# Side-chain swaps in a minibinder against a Lactobacillaceae polyketide cyclase/dehydrase

A helical isoleucine, set among leucines and prolines, marked the largely nonpolar site on the target, a polyketide cyclase/dehydrase from Lactobacillaceae. A 70-residue minibinder faced this site with two helices. All structures and outcomes were computed predictions, not measurements.

Target sequence: MDKKLFTNIVMVNAGADEVKRILSNPQRMLQWIPEITTVDQGDNGFIVKRNGAALNQSELIQVETSDNEITYISTEGRLEYRLAFSLRTENEQTVIQEDLYLPDDADRHLPVTLLAPIAKHAFHTNLINLAAVVEMLTSEKG

Starting binder: MEEELERKFIKTIIKVVEKFEKYVERRERREGRRSRRDFREDYELFRALLGGRYKIYRDKKKKKIYVERQ

Predicted complex (target, then binder):
Amino acid sequence: MDKKLFTNIVMVNAGADEVKRILSNPQRMLQWIPEITTVDQGDNGFIVKRNGAALNQSELIQVETSDNEITYISTEGRLEYRLAFSLRTENEQTVIQEDLYLPDDADRHLPVTLLAPIAKHAFHTNLINLAAVVEMLTSEKG
Amino acid sequence: MEEELERKFIKTIIKVVEKFEKYVERRERREGRRSRRDFREDYELFRALLGGRYKIYRDKKKKKIYVERQ
């Protein structure tokens, strides 16, 4: 059973369909996660590679999509996780709730609960970048 | 105000790093290993967890942990 490590929330001045379209395409991560260098489509998902000293220098991302939720499922990296993005509309804007889940045994090699404040901040920074990218792309389409 | 929030986060990083150092020391003692540990590799782990946005090191003379925005 997976445990939730943290929650982040951001407001986006764009429609939920636009946010969902961007999140449903993991290759877009190149635009909002600076340390990612490549995102290649493989047989069972997207192979994501990172530059430099990264915890997950390589990982496989599978995407699950429903009406109001997009989930990235990461495997084959040093840390395996699920990253769930829940979308709702408020006042013509989209609220994105980002929840990170880890397997119950994630702390056998890393004290993940102790590291949570660091991870929460790092994911929140990327989430803010996502919001900016969505707003920019929506503005360009006019 | 963004500068204030960053200063608070930097303090949080320092606290987490110090707790991590104590965690590693306790684990090694519990497992019967008593190696003198150079935490510089662990600081690179924290740099990686922060997406390369912060560098962490310890001043040898002052024994303080420093965090720098990259």

That isoleucine, target Ile118, initially met binder Phe9, Ile13 and Val16 from helix 1 and Leu50 from helix 2. Below, residues belong to the binder unless marked as the target's, and the baseline is the best design at that point.

## Trial 1: Phe9Tyr/Glu18Lys/Asp38Ser/Asp42Ser

With Phe9Tyr/Glu18Lys/Asp38Ser/Asp42Ser, the design ranked above the start in predicted binding. Tyr9 kept an aromatic ring against target His121 but, like Leu50, stopped packing against target Ile118. The other swapped positions made no lasting contact before or after. Shedding negative charge may have helped, although the contacts did not explain the gain. All four swaps were carried forward.

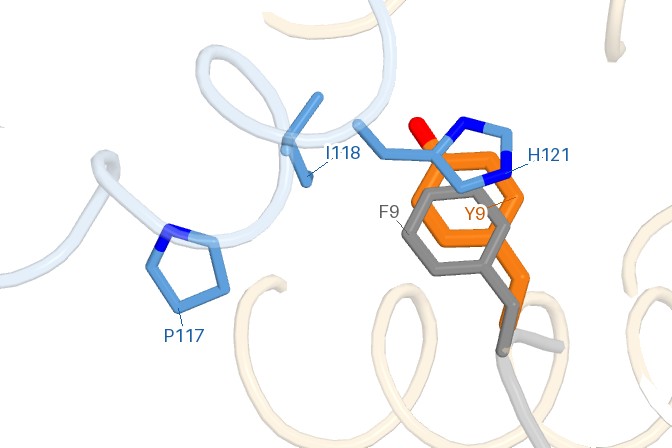
Phe9Tyr beside target Pro117, Ile118 and His121, with the old side chain gray, the new one orange and target residues blue. Dashes in these pictures mark polar contacts in a single prediction; the description keeps to bonds found in a majority of the models.

## Trial 2: Tyr9Asp/Thr12Trp/Tyr23Leu/Phe46Ile

After Tyr9Asp/Thr12Trp/Tyr23Leu/Phe46Ile, predicted affinity fell sharply, and the binder could not be placed reliably. In the baseline, Tyr9 had met target His121, Tyr23 target Pro111, and Phe46 target Leu115 and Ile118. Removing these rings probably stripped away nonpolar packing, while tryptophan added bulk where Thr12 had only grazed target Pro117.

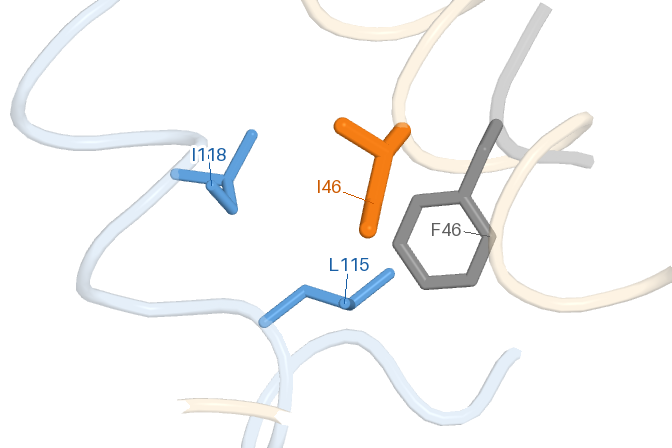
Phe46Ile with target Leu115 and Ile118.

## Trial 3: Val16Leu/Tyr23Glu/Ala48Gln/Leu50Asp

The Val16Leu/Tyr23Glu/Ala48Gln/Leu50Asp swaps severely compromised predicted affinity and left the binding geometry uncertain. Val16 had nestled among target Leu114, Leu115 and Ile118, and Ala48 against target Ala54. Carboxylates are costly to remove from water, so Glu23 and Asp50 plausibly suited nearby target Pro111 and Ile118 poorly.

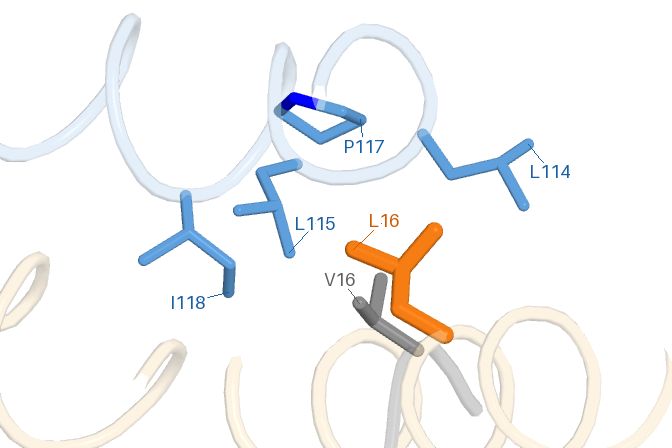
Val16Leu with target Leu114, Leu115, Pro117 and Ile118.

## Trial 4: Tyr9Trp/Leu49Ser/Arg53Leu

With Tyr9Trp/Leu49Ser/Arg53Leu in place, the binder was predicted to underperform the baseline badly, and no dependable complex emerged. The swaps enlarged the ring beside target His121, removed a leucine from target Leu115 and eliminated the loop arginine's salt bridge to target Glu35. Any of these could have contributed.

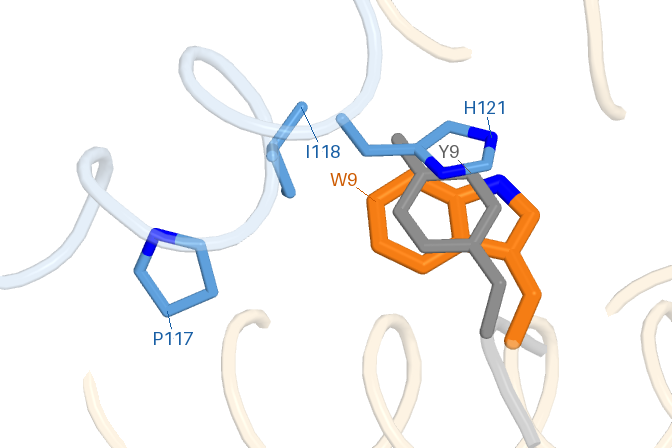
Tyr9Trp with target Pro117, Ile118 and His121.

## Trial 5: Leu45Tyr/Phe46Tyr/Gly52Ser

With Leu45Tyr/Phe46Tyr/Gly52Ser, the design ranked far below the baseline in modelled binding. On helix 2, Tyr45 gained a hydrogen bond to target Arg78 but left target Leu115, and Tyr46 lost the phenylalanine's hold on target Leu115 and Ile118. Position 52 remained off the interface. The new polar contact apparently could not offset the lost hydrophobic packing.

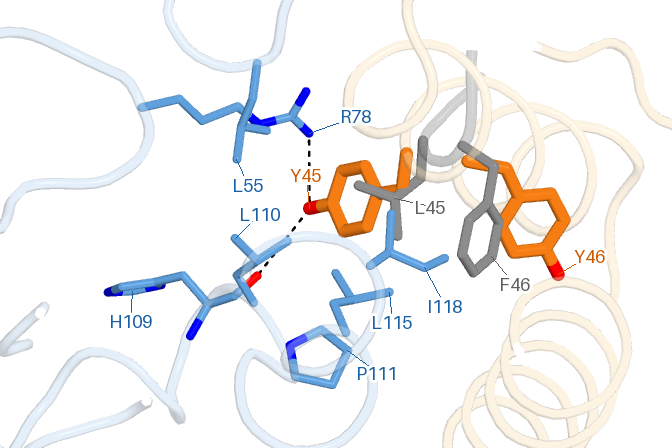
Leu45Tyr/Phe46Tyr with target residues including Arg78, Leu110, Leu115 and Ile118.

## Trial 6: Phe20Glu/Leu45Phe/Leu50Tyr

After Phe20Glu/Leu45Phe/Leu50Tyr, computed affinity was greatly reduced, and the binder's placement became unreliable. Phe20 had rested on target Pro111, Leu45 on target Leu110 and Leu115, and Leu50 lightly on target Ile118. A new charge and bulkier helix 2 side chains may have fitted this nonpolar surface poorly.

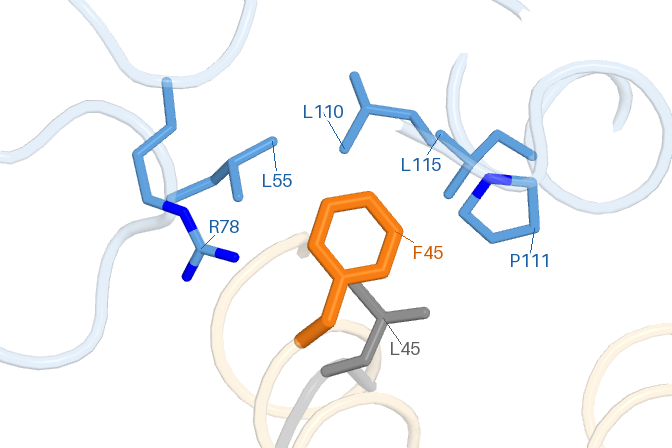
Leu45Phe with target residues including Leu55, Leu110 and Leu115.

## Trial 7: Ile13Thr/Ala48Val/Leu49Val

The Ile13Thr/Ala48Val/Leu49Val swaps heavily weakened predicted affinity, yielding no trustworthy arrangement. The original residues had contacted target Ile118, Ala54 and Leu115, respectively. Threonine added polarity, and adjacent valines, which branch close to the backbone, may have destabilized helix 2.

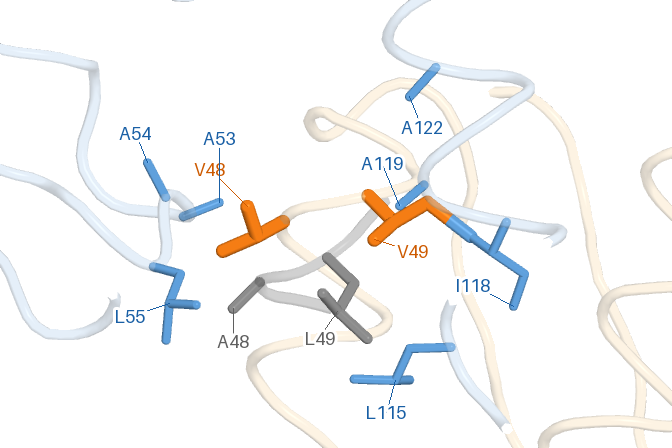
Ala48Val/Leu49Val with target residues including Ala54, Leu115 and Ile118.

## Trial 8: Phe20Leu/Glu28Leu/Arg47Tyr

With Phe20Leu/Glu28Leu/Arg47Tyr in place, the design was predicted to outbind the baseline. Leu20 only brushed target Pro111 and Leu114, Tyr47 gave up the arginine's contact with target Ala53, and position 28 stayed uninvolved.

The benefit therefore seemed indirect. Glu41 formed a salt bridge with target Arg78, Ser38 hydrogen-bonded to the backbone of target His109, and Tyr9 reached target Ile118, although Ile13, Val16 and Leu49 each lost some packing. All three swaps entered the baseline.

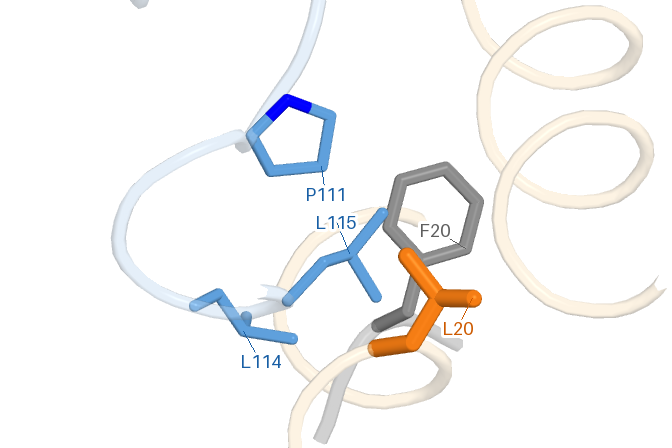
Phe20Leu with target Pro111, Leu114 and Leu115.

## Trial 9: Leu20Ala/Tyr23Glu/Glu44Phe/Leu50Pro

With Leu20Ala/Tyr23Glu/Glu44Phe/Leu50Pro, predicted binding ranked far below the baseline, and the complex could not be modelled with confidence. The swaps shortened Leu20, removed the ring against target Pro111 and abolished Glu44's salt bridge to target Arg78. Proline, which lacks a backbone hydrogen-bond donor, may also have distorted helix 2.

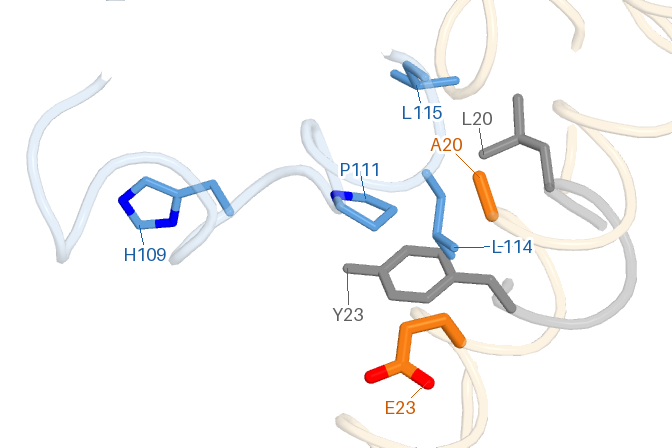
Leu20Ala/Tyr23Glu with target His109, Pro111, Leu114 and Leu115.

## Trial 10: Tyr9His/Leu49Ser/Tyr54Phe

After Tyr9His/Leu49Ser/Tyr54Phe, expected affinity dropped steeply. His9 preserved the contacts with target Ile118 and His121, while Phe54, on a strand, lost a faint touch on the latter. Leu49 had pressed against target Ile118 and Ala119, whereas serine scarcely reached the surface. That gap and the loss of Glu41's salt bridge were plausible causes.

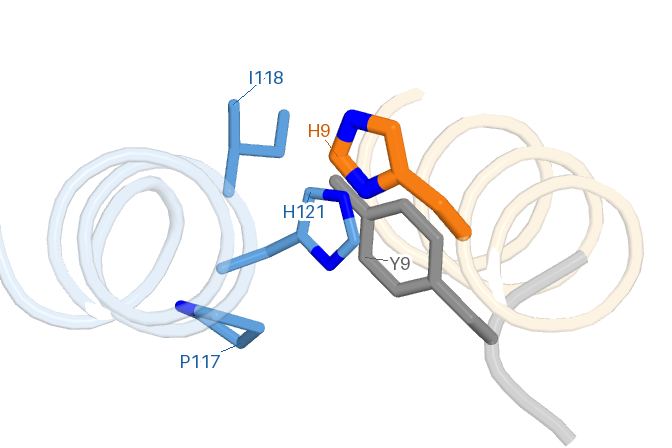
Tyr9His with target Pro117, Ile118 and His121.

## Trial 11: Glu41Leu/Glu44Asn/Ala48Leu

The Glu41Leu/Glu44Asn/Ala48Leu swaps strongly compromised modelled affinity. Both helix 2 glutamates had paired with target Arg78, and their neutral replacements made no stable contact. Leu48 packed more fully than alanine against target Ala53 and Ala54, but Ser38 lost its hydrogen bond. The added packing seemed a poor substitute for these polar links.

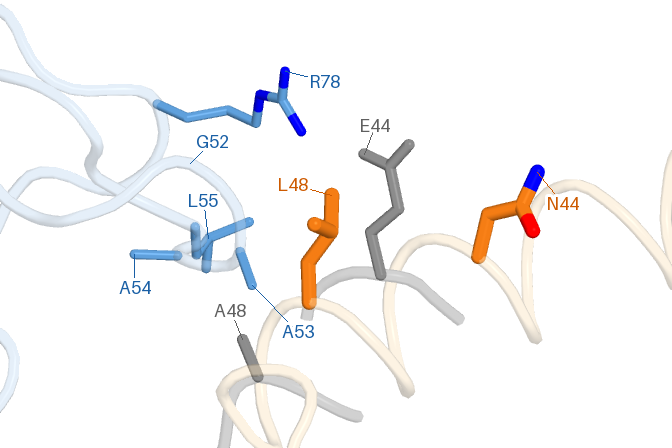
Glu44Asn/Ala48Leu with target residues including Ala53, Ala54 and Arg78.

## Trial 12: Tyr23Val/Ser42Val/Leu49Trp

With Tyr23Val/Ser42Val/Leu49Trp in place, the binder was expected to underperform the baseline. Trp49 reached target Leu79, Leu115, Ala119, Ala122 and Phe123, and Val42 added target Leu110 and Leu115. However, position 49 left target Ile118, and position 23 moved from target Pro111 to Leu114. Broader contact thus brought no advantage, for reasons that remained unclear.

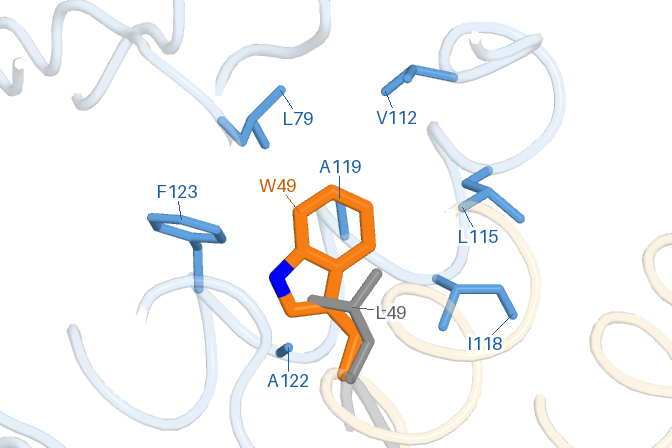
Leu49Trp with target residues including Leu79, Ile118, Ala119 and Phe123.

## Trial 13: Ser35Ala/Ser38Glu/Phe39Ile

With Ser35Ala/Ser38Glu/Phe39Ile, the design ranked above the baseline in predicted binding. Ser38 had bonded to the backbone of target His109, whereas the longer glutamate hydrogen-bonded to the histidine itself and packed against it. Positions 35 and 39, also on helix 2, remained without lasting target contacts. Glu38 offered the most visible explanation but was not tested alone. All three swaps were kept.

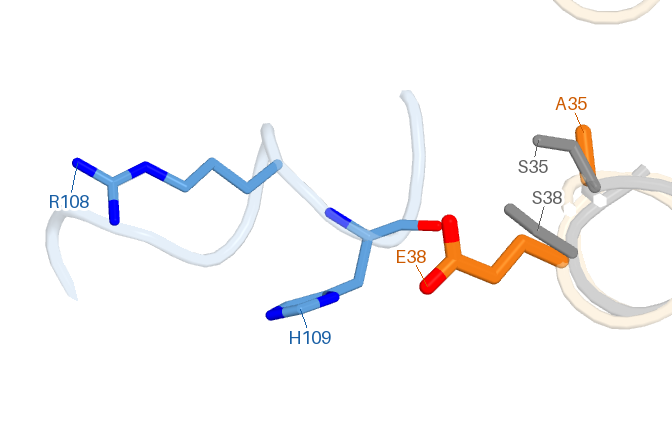
Ser35Ala/Ser38Glu with target Arg108 and His109.

## Trial 14: Ile39Val/Ser42Asp/Phe46Leu

After Ile39Val/Ser42Asp/Phe46Leu, predicted affinity was reduced. Leu46 retained target Leu115 but, unlike phenylalanine, missed target Ile118. Asp42 still met target Pro111, now placing a charge against that nonpolar ring, and position 39 stayed clear. Glu38 also lost its hydrogen bond, and Tyr9 its contact with target Ile118, suggesting a generally looser fit.

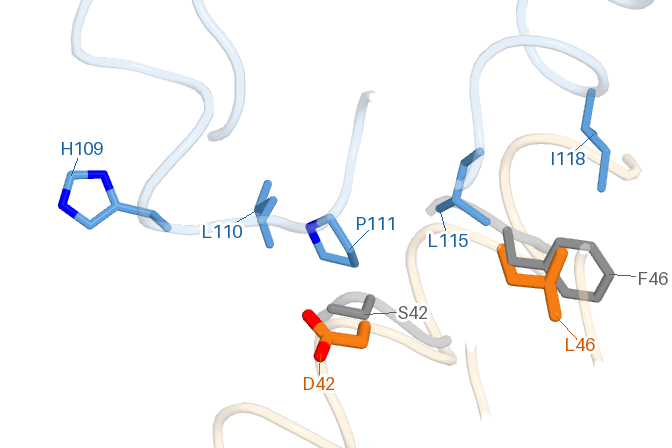
Ser42Asp/Phe46Leu with target residues including His109, Pro111, Leu115 and Ile118.

## Trial 15: Ile13Val/Arg27Lys/Leu49Ala

The Ile13Val/Arg27Lys/Leu49Ala swaps greatly diminished computed affinity. Positions 13 and 27 lost only marginal contacts, but Ala49 merely grazed target Ile118 and no longer reached target Ala119. Glu41 also parted from target Arg78. As with serine, a short side chain at position 49 probably left hydrophobic surface uncovered.

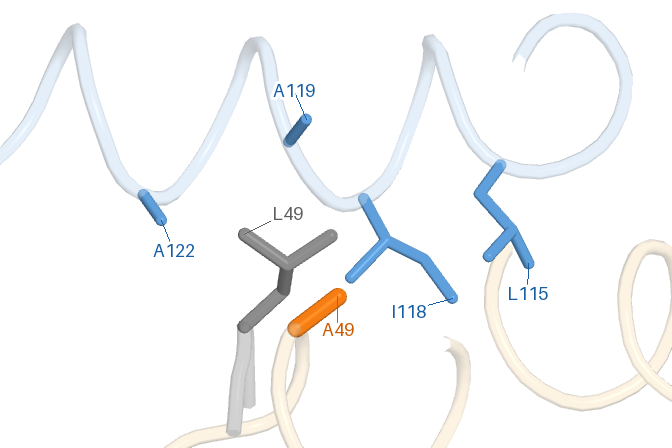
Leu49Ala with target Leu115, Ile118, Ala119 and Ala122.

## Trial 16: Tyr9His/Tyr23Phe/Arg37Tyr

With Tyr9His/Tyr23Phe/Arg37Tyr in place, the binder was predicted to trail the baseline. His9 gained a hydrogen bond to target His121 but lost target Ile118. Phe23 kept target Pro111 but lost target Leu114, and Tyr37 only skimmed target Arg78. The reach of the helix 1 tyrosines may have mattered more than the new bond.

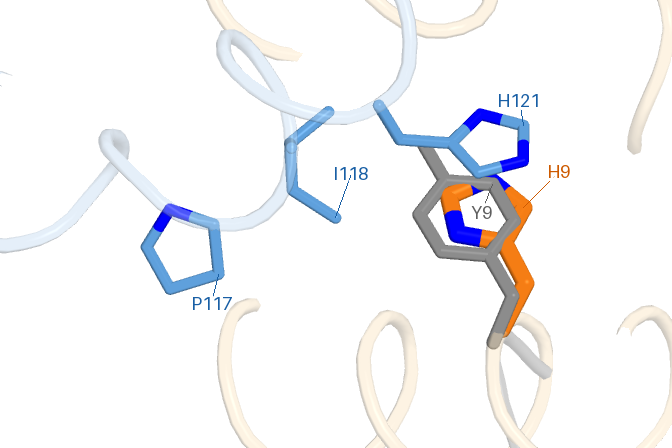
Tyr9His beside target Pro117, Ile118 and His121.

## Trial 17: Lys11Arg/Ser42Asp/Phe46Leu/Gln70Asn

With Lys11Arg/Ser42Asp/Phe46Leu/Gln70Asn, modelled binding ranked far below the baseline. As in trial 14, Asp42 stayed on target Pro111 and Leu46 missed target Ile118, again implicating this pair without separating them. Glu38 now lost both its bond and its packing with target His109. Positions 11 and 70 lay off the interface, so the larger drop was only partly explained.

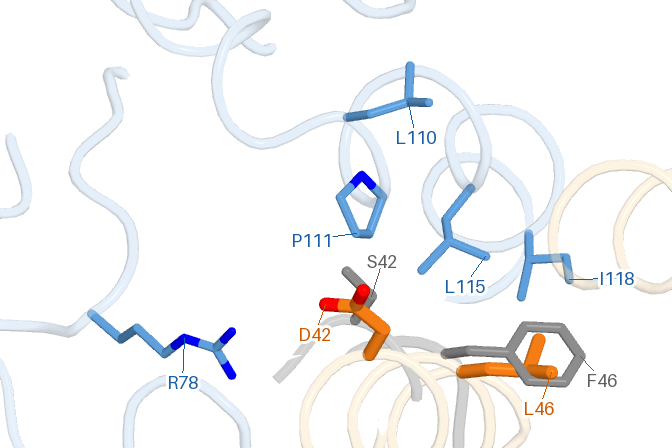
Ser42Asp/Phe46Leu with target residues including Arg78, Pro111, Leu115 and Ile118.

## Trial 18: Leu20Met/Tyr23Gln/Arg27Leu

After Leu20Met/Tyr23Gln/Arg27Leu, expected affinity declined. Met20 settled against target Leu114 and Leu115, and Leu27 against target His109 and Leu110, replacing faint contacts, while Glu38 gained hydrogen bonds to the target backbone. However, Gln23 and Ser42 lost target Pro111, and Glu41 stopped packing against target Arg78. Uncovering the proline may have outweighed the gains.

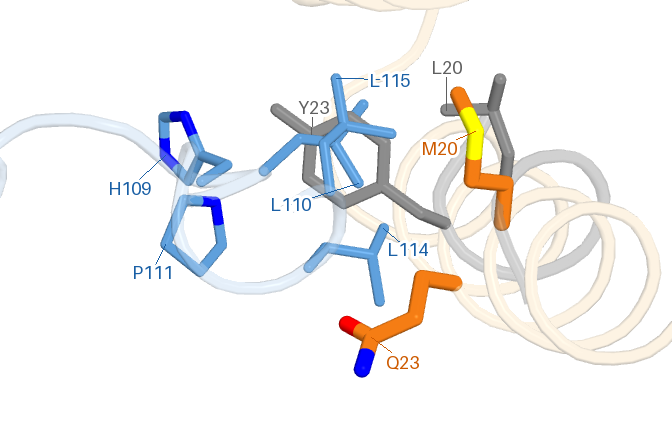
Leu20Met/Tyr23Gln with target residues including Pro111, Leu114 and Leu115.

## The final design and what the target favored

The best design came from trial 13 and retained the swaps of trials 1 and 8, except that Ser38 had become glutamate. It ranked far above the start in predicted binding, with a confidently modelled interface.

Final binder: MEEELERKYIKTIIKVVKKLEKYVERRLRREGRRARREIRESYELFYALLGGRYKIYRDKKKKKIYVERQ

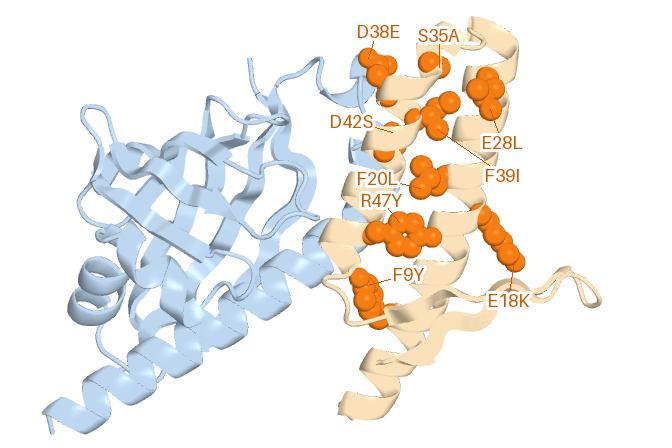
The final complex, with the target pale blue, the binder pale orange and side chains that differ from the start as orange spheres.

The predictions favored a hydrophobic center over target Leu115 and Ile118, supplied by aliphatic Val16, Leu45, Leu49 and Leu50 and aromatic Phe46. Along helix 1, they favored tyrosine at position 9 against target Ile118 and His121, and at position 23 against target Pro111 and Leu114, with Lys19 also covering that leucine. At the rim, the preferred design paired acidic Glu41 with target Arg78, hydrogen-bonding Glu38 with target His109, and small, neutral Ser42 with target Pro111.

The predictions disfavored charge in the hydrophobic center, shrinking or greatly enlarging Leu49, replacing Phe46 or either interface tyrosine, aspartate at position 42, and neutralizing the glutamates facing target Arg78. Because every trial combined several swaps, these preferences for individual positions remained inferences.